# Recognition of a charged surface on Darcynin 1

An arginine on one strand of the target, Darcynin 1, lay where the heavy and light chains of an antibody Fv met, in a site rich in charged side chains. Every structure here was computed, and every statement about binding is a prediction from a modelled interface rather than a measurement.

Target sequence: MRYGIVLTCTVTPRWLALSREERDAMRAAHLDPVFAAYADRVRARFFDAEAFNGRFSDFAVLETDDLGAYYFLVEALRDTPLVSEGHFVLGEVFLGVEDGFQAYQRALAEGAGSR

Starting Fv: VH: EVQLVESGGGLVQPGGSLRLSCAASGFDIGAALMNWVRQAPGKGLEWVGEIRQKFGEDTTHYAESVKGRFTISRDDSKNSLYLQMNSLKTEDTAVYYCARLRIYSNTPVSEEYRVPPWGQGTTVTVSS VL: DIVMTQTPLSLSVTPGQPASISCKSSQSLLSSFGYNYLNWVLQKPGQSPQRLIYEASNRDSGVPDRFSGSGSGTDFTLKISRVEAEDVGVYYCMQDYSPPTFGQGTKLEIK

Here is the predicted structure of the unmutated complex.
């Protein structure tokens, strides 16, 4: 079963006070390795959102067939200085099953859906 | 440097058994989704099966053509992947590769190229 | 299983001329978030396979820009704008939406 996930986050004034060069170094040292470590199970794409709302500055769209991999990715992300030192604040998570109704209908047709 | 090296191929009679090995270097095989892929003489590539990472509880999946006869396992202490092949048929004659088939491009920063590695292959011949 | 169908299965091309390979899948490889789970793999003579194109249209590092991938959903195309002698081999499309499956392969030869 494949899952879609939207993970929101907000950059803080501490992040915004960094130079462009400092932000690039922080991403390369702490963000990119986390997403690379789970890249054979979790696909991710990042979006800037600050211009479109006041509740969060960014979100990631994730796809996976392994929620355990997603869970460990988030744990690893929390352990980085990006989160632990207050540059990013992780926000809401929206989780769904891709084509879940069709998957349910196929399970019924394959002989388990008696009665 | 990342490398995959298969071994254990050979000649075997129908109904026999054989165990293939794949030694990984340059990365932790327990952190990777690993696959076996085979290629019969003069034919195309056929996926054989996968073993998920340790965080995926080593779950395995197999192609229907080998299900029940082949077993994939991993030995983390040797950084090695195995394919146990039982009840071999002449149709199982092929070159067998171990490979990582997918690594998603998750980072927007250019970087390290993440081309999925393949081994050099090991030949299995099932013949009377 | 998702069936991958390639056409043509064999292609003989004069050097410098274009080549085009079609791949069709039995179901959509386009995810709800807009990813196409389609790759192109080349096996040169005597070598192991290697990926050329990922996500339908992105070239891997070191792949010449004469290679381009296109398509979405169920229909995908690999194009070589000007074939060179080093391009000989067998080209496979491969889906990675579910347990991987490969097309039959297209053998590219120089005429």
């Amino acid at each position: 079963m494949r899952y879609g996930i939207v993970l929101t986050c907000t950059v803080t004034p501490r992040w915004l006070a960094l130079s462009r060069e400092e932000r690039d170094a922080m991403r390369a040292a702490h963000l990119d390795p986390v997403f690379a470590a789970y890249a054979d199970r979790v696909r991710a794409r990042f979006f800037d959102a600050e211009a479109f709302n006041g509740r969060f500055s960014d979100f990631a769209v994730l796809e996976t067939d392994d929620l355990g991999a997603y869970y460990f990715l988030v744990e690893a992300l929390r352990d980085t200085p990006l989160v632990s030192e207050g540059h990013f604040v992780l926000g809401e998570v929206f989780l769904g099953v891709e084509d879940g109704f069709q998957a349910y209908q196929r399970a019924l047709a394959e002989g388990a859906g008696s009665r | 440097e990342v490398q995959l090296v298969e071994s254990g191929g050979g000649l075997v009679q129908p109904g026999g058994s054989l165990r293939l090995s794949c030694a990984a270097s340059g990365f932790d095989i327990g952190a990777a989704l690993m696959n076996w892929v085979r290629q019969a003489p003069g034919k195309g590539l056929e996926w054989v099966g996968e073993i998920r990472q340790k965080f995926g509880e080593d779950t395995t999946h197999y192609a229907e053509s080998v299900k029940g006869r082949f077993t994939i396992s991993r030995d983390d202490s040797k950084n090695s992947l195995y394919l146990q092949m039982n009840s071999l048929k002449t149709e199982d004659t092929a070159v067998y590769y171990c490979a990582r088939l997918r690594i998603y491009s998750n980072t927007p920063v250019s970087e390290e190229y993440r081309v999925p590695p393949w081994g050099q292959g090991t030949t299995v011949t099932v013949s009377s | 299983d998702i069936v991958m169908t390639q056409t043509p299965l064999s292609l003989s091309v004069t050097p410098g001329q274009p080549a085009s390979i079609s791949c069709k899948s039995s179901q959509s490889l386009l995810s709800s978030f807009g990813y196409n789970y389609l790759n192109w793999v080349l096996q040169k003579p005597g070598q192991s396979p290697q990926r050329l194109i990922y996500e339908a249209s992105n070239r891997d590092s070191g792949v010449p820009d004469r290679f381009s991938g296109s398509g979405s959903g169920t229909d995908f195309t690999l194009k070589i704008s000007r074939v060179e002698a080093e391009d000989v081999g067998v080209y496979y499309c491969m889906q990675d939406y579910s347990p991987p499956t490969f097309g039959q392969g297209t053998k590219l030869e120089i005429k």

That arginine, R43, formed a salt bridge with light E55 and touched heavy Y104 and N106 and light Y35 and Y37. Binder residues are marked heavy or light and numbered sequentially along each chain; unmarked residues belong to the target. Each design was compared with the template, the best design up to that point.

## The strand face and the first loop of each chain

Our model estimated that light Y35L diminished binding. The tyrosine had rested against R43, R45 and E63, whereas the leucine variant could not be placed reliably. A flat ring may suit these long, charged side chains better than a branched aliphatic group.

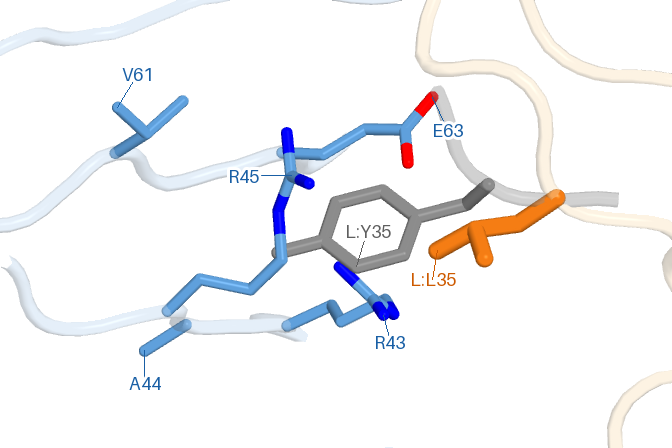
Light Y35L near R43, R45 and E63, with the old side chain gray, the new one orange and target residues blue. Dashes in these pictures mark polar contacts in a single prediction; the text goes by what most predictions agree on, which may be fewer bonds.

Adding heavy A31P was expected to tighten binding, and this design became the template. Alanine had only grazed D40, while proline hydrogen-bonded to R41 through its backbone. Heavy F55 also shifted from Y38 and A69 to G68. Proline restricts backbone rotation and may have held the loop in a useful shape.

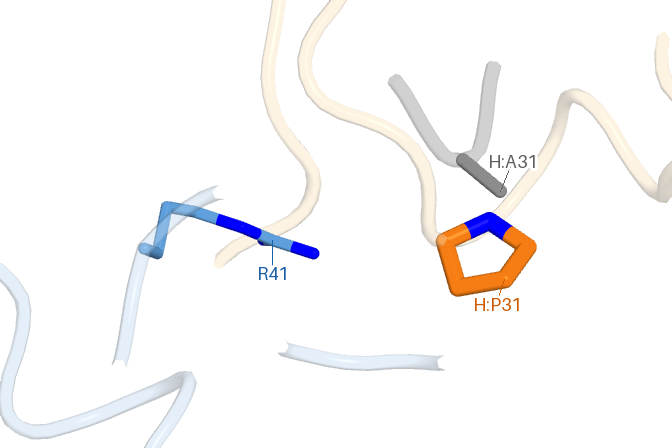
Heavy A31P beside target R41.

Light Y37L seemed not to matter for predicted binding and was not kept. Tyrosine had hydrogen-bonded to R2 and E63, while leucine scarcely reached R2. A new hydrogen bond from light Y35 to E63 may have compensated.

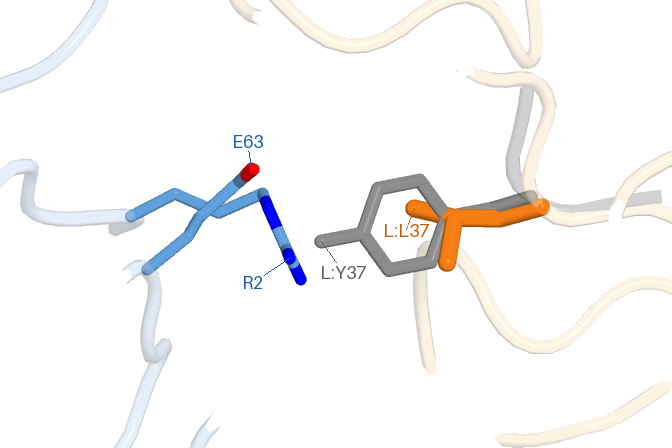
Light Y37L with target R2 and E63.

## The charged loops and neighbouring strands

Next to the template, the design with heavy R52K, R102Q and V109L was predicted to bind far worse. Heavy R52 had formed salt bridges with D65 and D66, heavy R102 had engaged D65 and the D40 backbone, and heavy V109 had touched D32. No dependable pose emerged. Poorer charge pairing was plausible, but no single edit could be blamed.

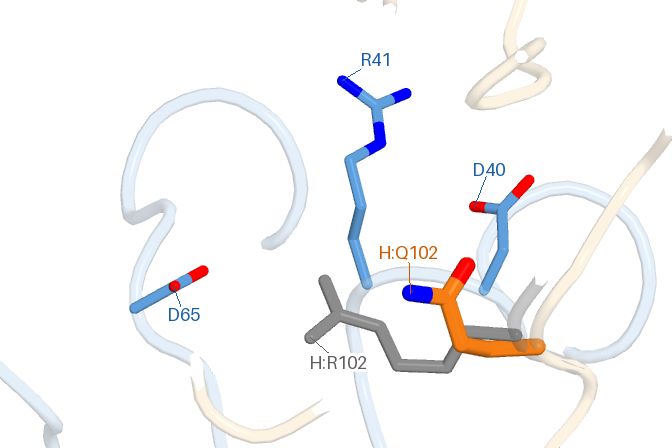
Heavy R102Q near target D40, R41 and D65.

By our model's estimate, heavy R102I with light F33I reduced binding. Heavy I102 still touched D40 but lacked the hydrogen bond and the D65 salt bridge. Light I33 reached only E63, where phenylalanine had also covered G4 and V61. Glycine leaves room on a strand for a ring to lie flat, so either edit could have been costly.

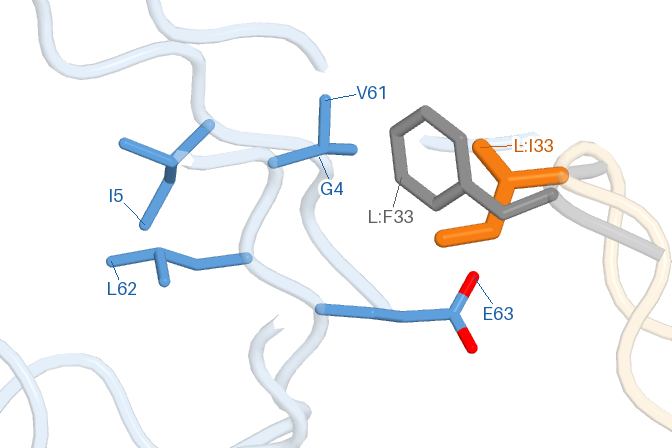
Light F33I with target G4, V61 and E63.

Introducing heavy Y104F and light Y35W was expected to make binding tighter, and both entered the template. Heavy F104 preserved the backbone pairing with A39 and the packing against A39, R41, V42 and R43, suggesting that the hydroxyl was dispensable. Light W35 added A44 and V61 to the tyrosine's contacts. That wider coverage may have helped, although neither edit was tried alone.

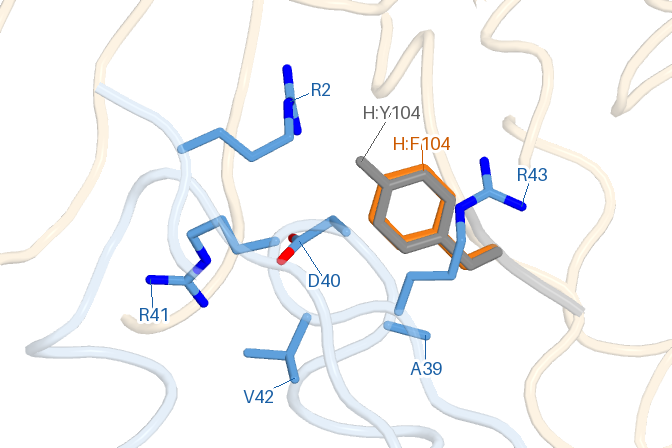
Heavy Y104F among target A39, R41, V42 and R43.

Heavy R52N with light S31R appeared to hurt modelled binding. The short, neutral asparagine still touched R41 but gave up the salt bridges to D65 and D66. The light chain edit exchanged a hydrogen bond to E63 for a salt bridge to E98. Heavy L33 and R102 also lost hydrogen bonds to D40, so the losses probably outweighed the new charge pair.

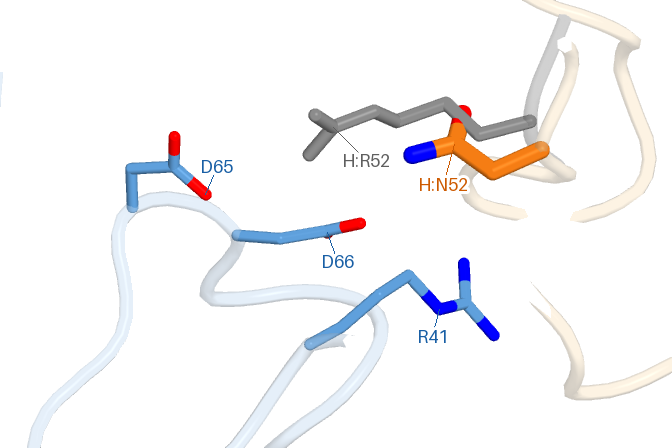
Heavy R52N near target R41, D65 and D66.

## The helix end and the light chain's footprint

Compared with the template, the heavy P31M variant was predicted to bind worse. Methionine lay against Y38, but the backbone hydrogen bond to R41 disappeared, as did that from heavy Q53 and the salt bridges of heavy R52. A flexible side chain apparently could not replace proline's influence on loop geometry.

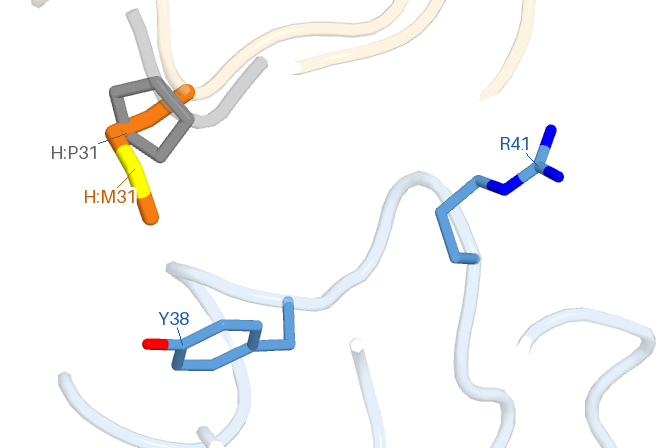
Heavy P31M with target Y38 and R41.

Our model estimated that heavy P31Y with light F33I and Y97N greatly diminished binding. The original residues had respectively bonded to R41, covered G4, V61 and E63, and engaged R2 and E98. The variant's placement was too uncertain to show which change mattered most.

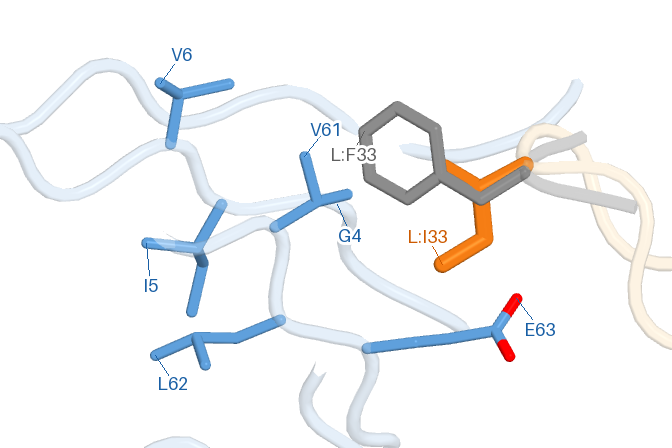
Light F33I near target G4, V61 and E63.

Adding heavy K54N with light S31T and W35Y was expected to strengthen binding, and all three were carried forward. Heavy N54 hydrogen-bonded to R41, where lysine had leaned on D66. Light T31 kept serine's hydrogen bond to E63 and, with its extra methyl group, packed against R2 and E63. The restored light Y35 covered less than tryptophan but still met R43 and hydrogen-bonded to R45. The predicted gain belonged to the combination and did not establish which ring was preferable.

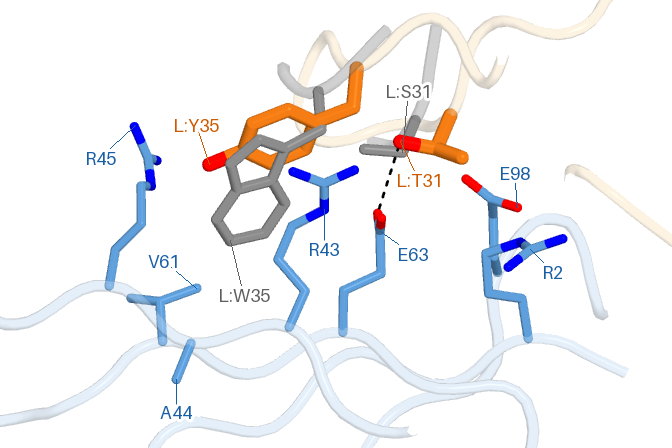
Light W35Y and S31T with target R2, R43, R45 and E63.

Heavy A32Y seemed to hurt predicted binding severely. Alanine had sat just within reach of A37, D40 and R41. Tyrosine pressed on A37, while heavy P31 left Y38 and heavy N54 lost its bond to R41, suggesting that the ring displaced its neighbours.

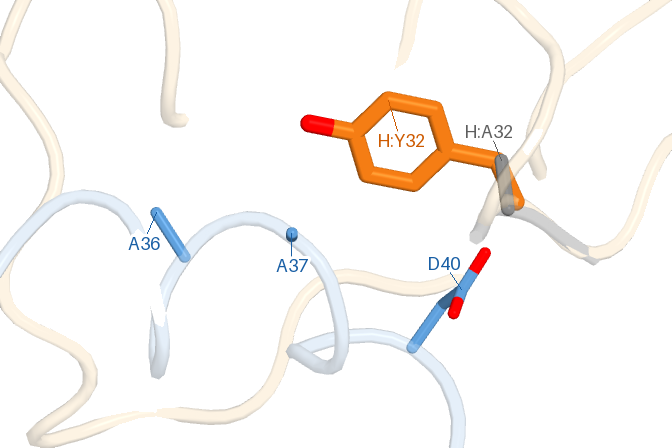
Heavy A32Y beside target A36, A37 and D40.

Next to the template, the heavy A32F variant was computed to bind far worse. Phenylalanine also met A37, and heavy P31 lost both A37 and Y38. With no hydroxyl present, bulk was the likely problem for both rings.

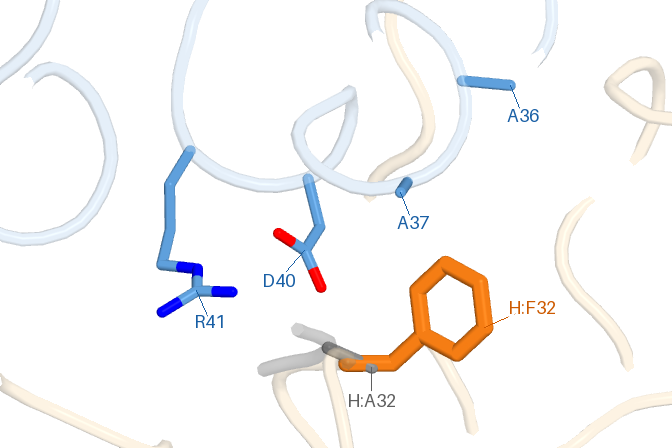
Heavy A32F beside target A36, A37, D40 and R41.

## The strand edge and the third heavy loop

Our model estimated that light F33Y with light Y35G lowered binding. Light Y33 retained the contacts with G4, V61 and E63, but glycine only brushed R43 and lost the bond to R45. Light Y37 also lost its hydrogen bonds to R43 and E63. Removing the ring was a plausible cause, though it was not isolated.

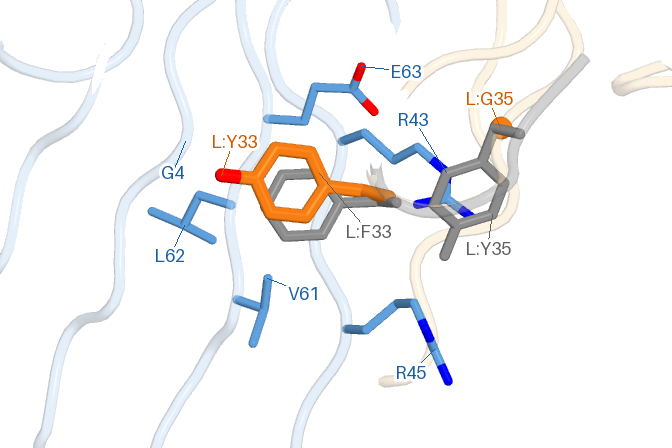
Light F33Y and Y35G with target G4, R43, R45, V61 and E63.

Adding heavy A32S and N106T was expected to weaken binding. Serine kept alanine's marginal contacts. Asparagine had hydrogen-bonded to the backbones of F35, V42 and A44, whereas threonine merely rested on F35. The shorter, branched side chain probably could not reproduce the amide's bonds, although serine may have contributed.

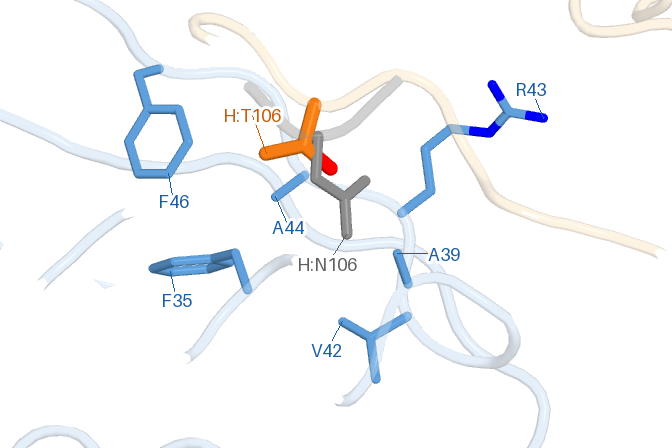
Heavy N106T near target F35, V42 and A44.

Heavy I103W and N106W with light Y97K appeared to harm modelled binding. Heavy W103 met A39 more fully than isoleucine had, and heavy W106 spread over F35, A36, A39, A44 and F46 without asparagine's hydrogen bonds. Light K97 lost tyrosine's hold on R2 and hardly reached D65. The extra packing apparently did not repay the lost polar contacts.

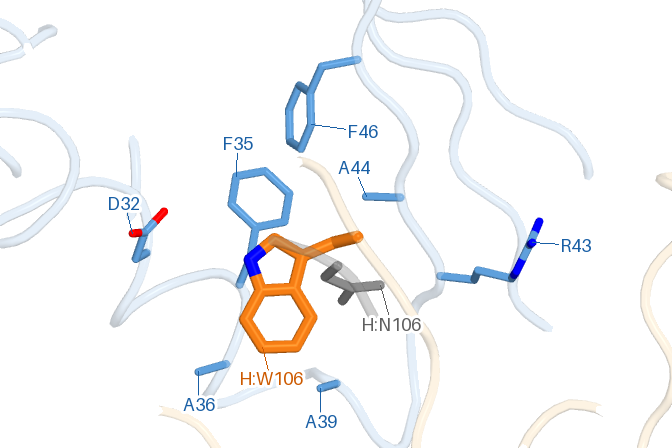
Heavy N106W among target F35, A36, A39, A44 and F46.

## The whole interface

The best design carried heavy A31P, K54N and Y104F and light S31T. It was predicted to bind far better than the starting Fv, with a confidently modelled interface.

Final Fv: VH: EVQLVESGGGLVQPGGSLRLSCAASGFDIGPALMNWVRQAPGKGLEWVGEIRQNFGEDTTHYAESVKGRFTISRDDSKNSLYLQMNSLKTEDTAVYYCARLRIFSNTPVSEEYRVPPWGQGTTVTVSS VL: DIVMTQTPLSLSVTPGQPASISCKSSQSLLTSFGYNYLNWVLQKPGQSPQRLIYEASNRDSGVPDRFSGSGSGTDFTLKISRVEAEDVGVYYCMQDYSPPTFGQGTKLEIK

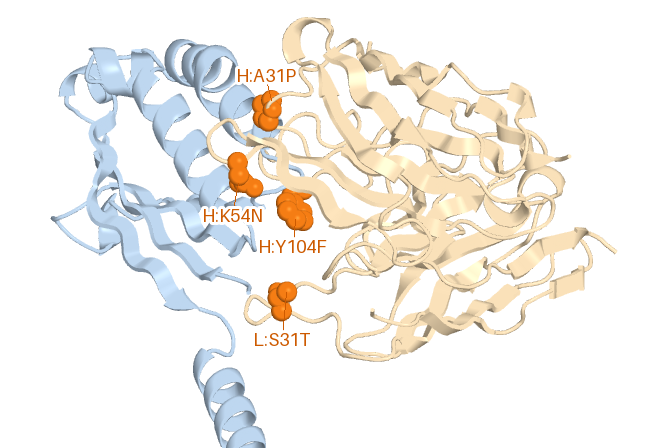
The final complex, with the target pale blue, the binder pale orange and side chains that differ from the start as orange spheres.

On the light chain, the predictions favored aromatic rings at position 33, over G4 and V61, and at position 35, against R43 and R45. The best design also offered a small hydroxyl side chain at light 31 to E63, a carboxylate at light 55 to R43 and tyrosine at light 97 to R2. Light 37 tolerated leucine.

On the heavy chain, they favored proline at 31 and a small alanine at 32. Combined edits lent less direct support to arginines at 52 and 102 facing the target's aspartates, a ring at 104, and asparagines at 54 and 106 for R41 and the exposed backbone. The changes to avoid, by these predictions, were bulk at heavy 32, loss of the rings at light 33 and 35, and trading well-placed hydrogen bonds for hydrophobic surface.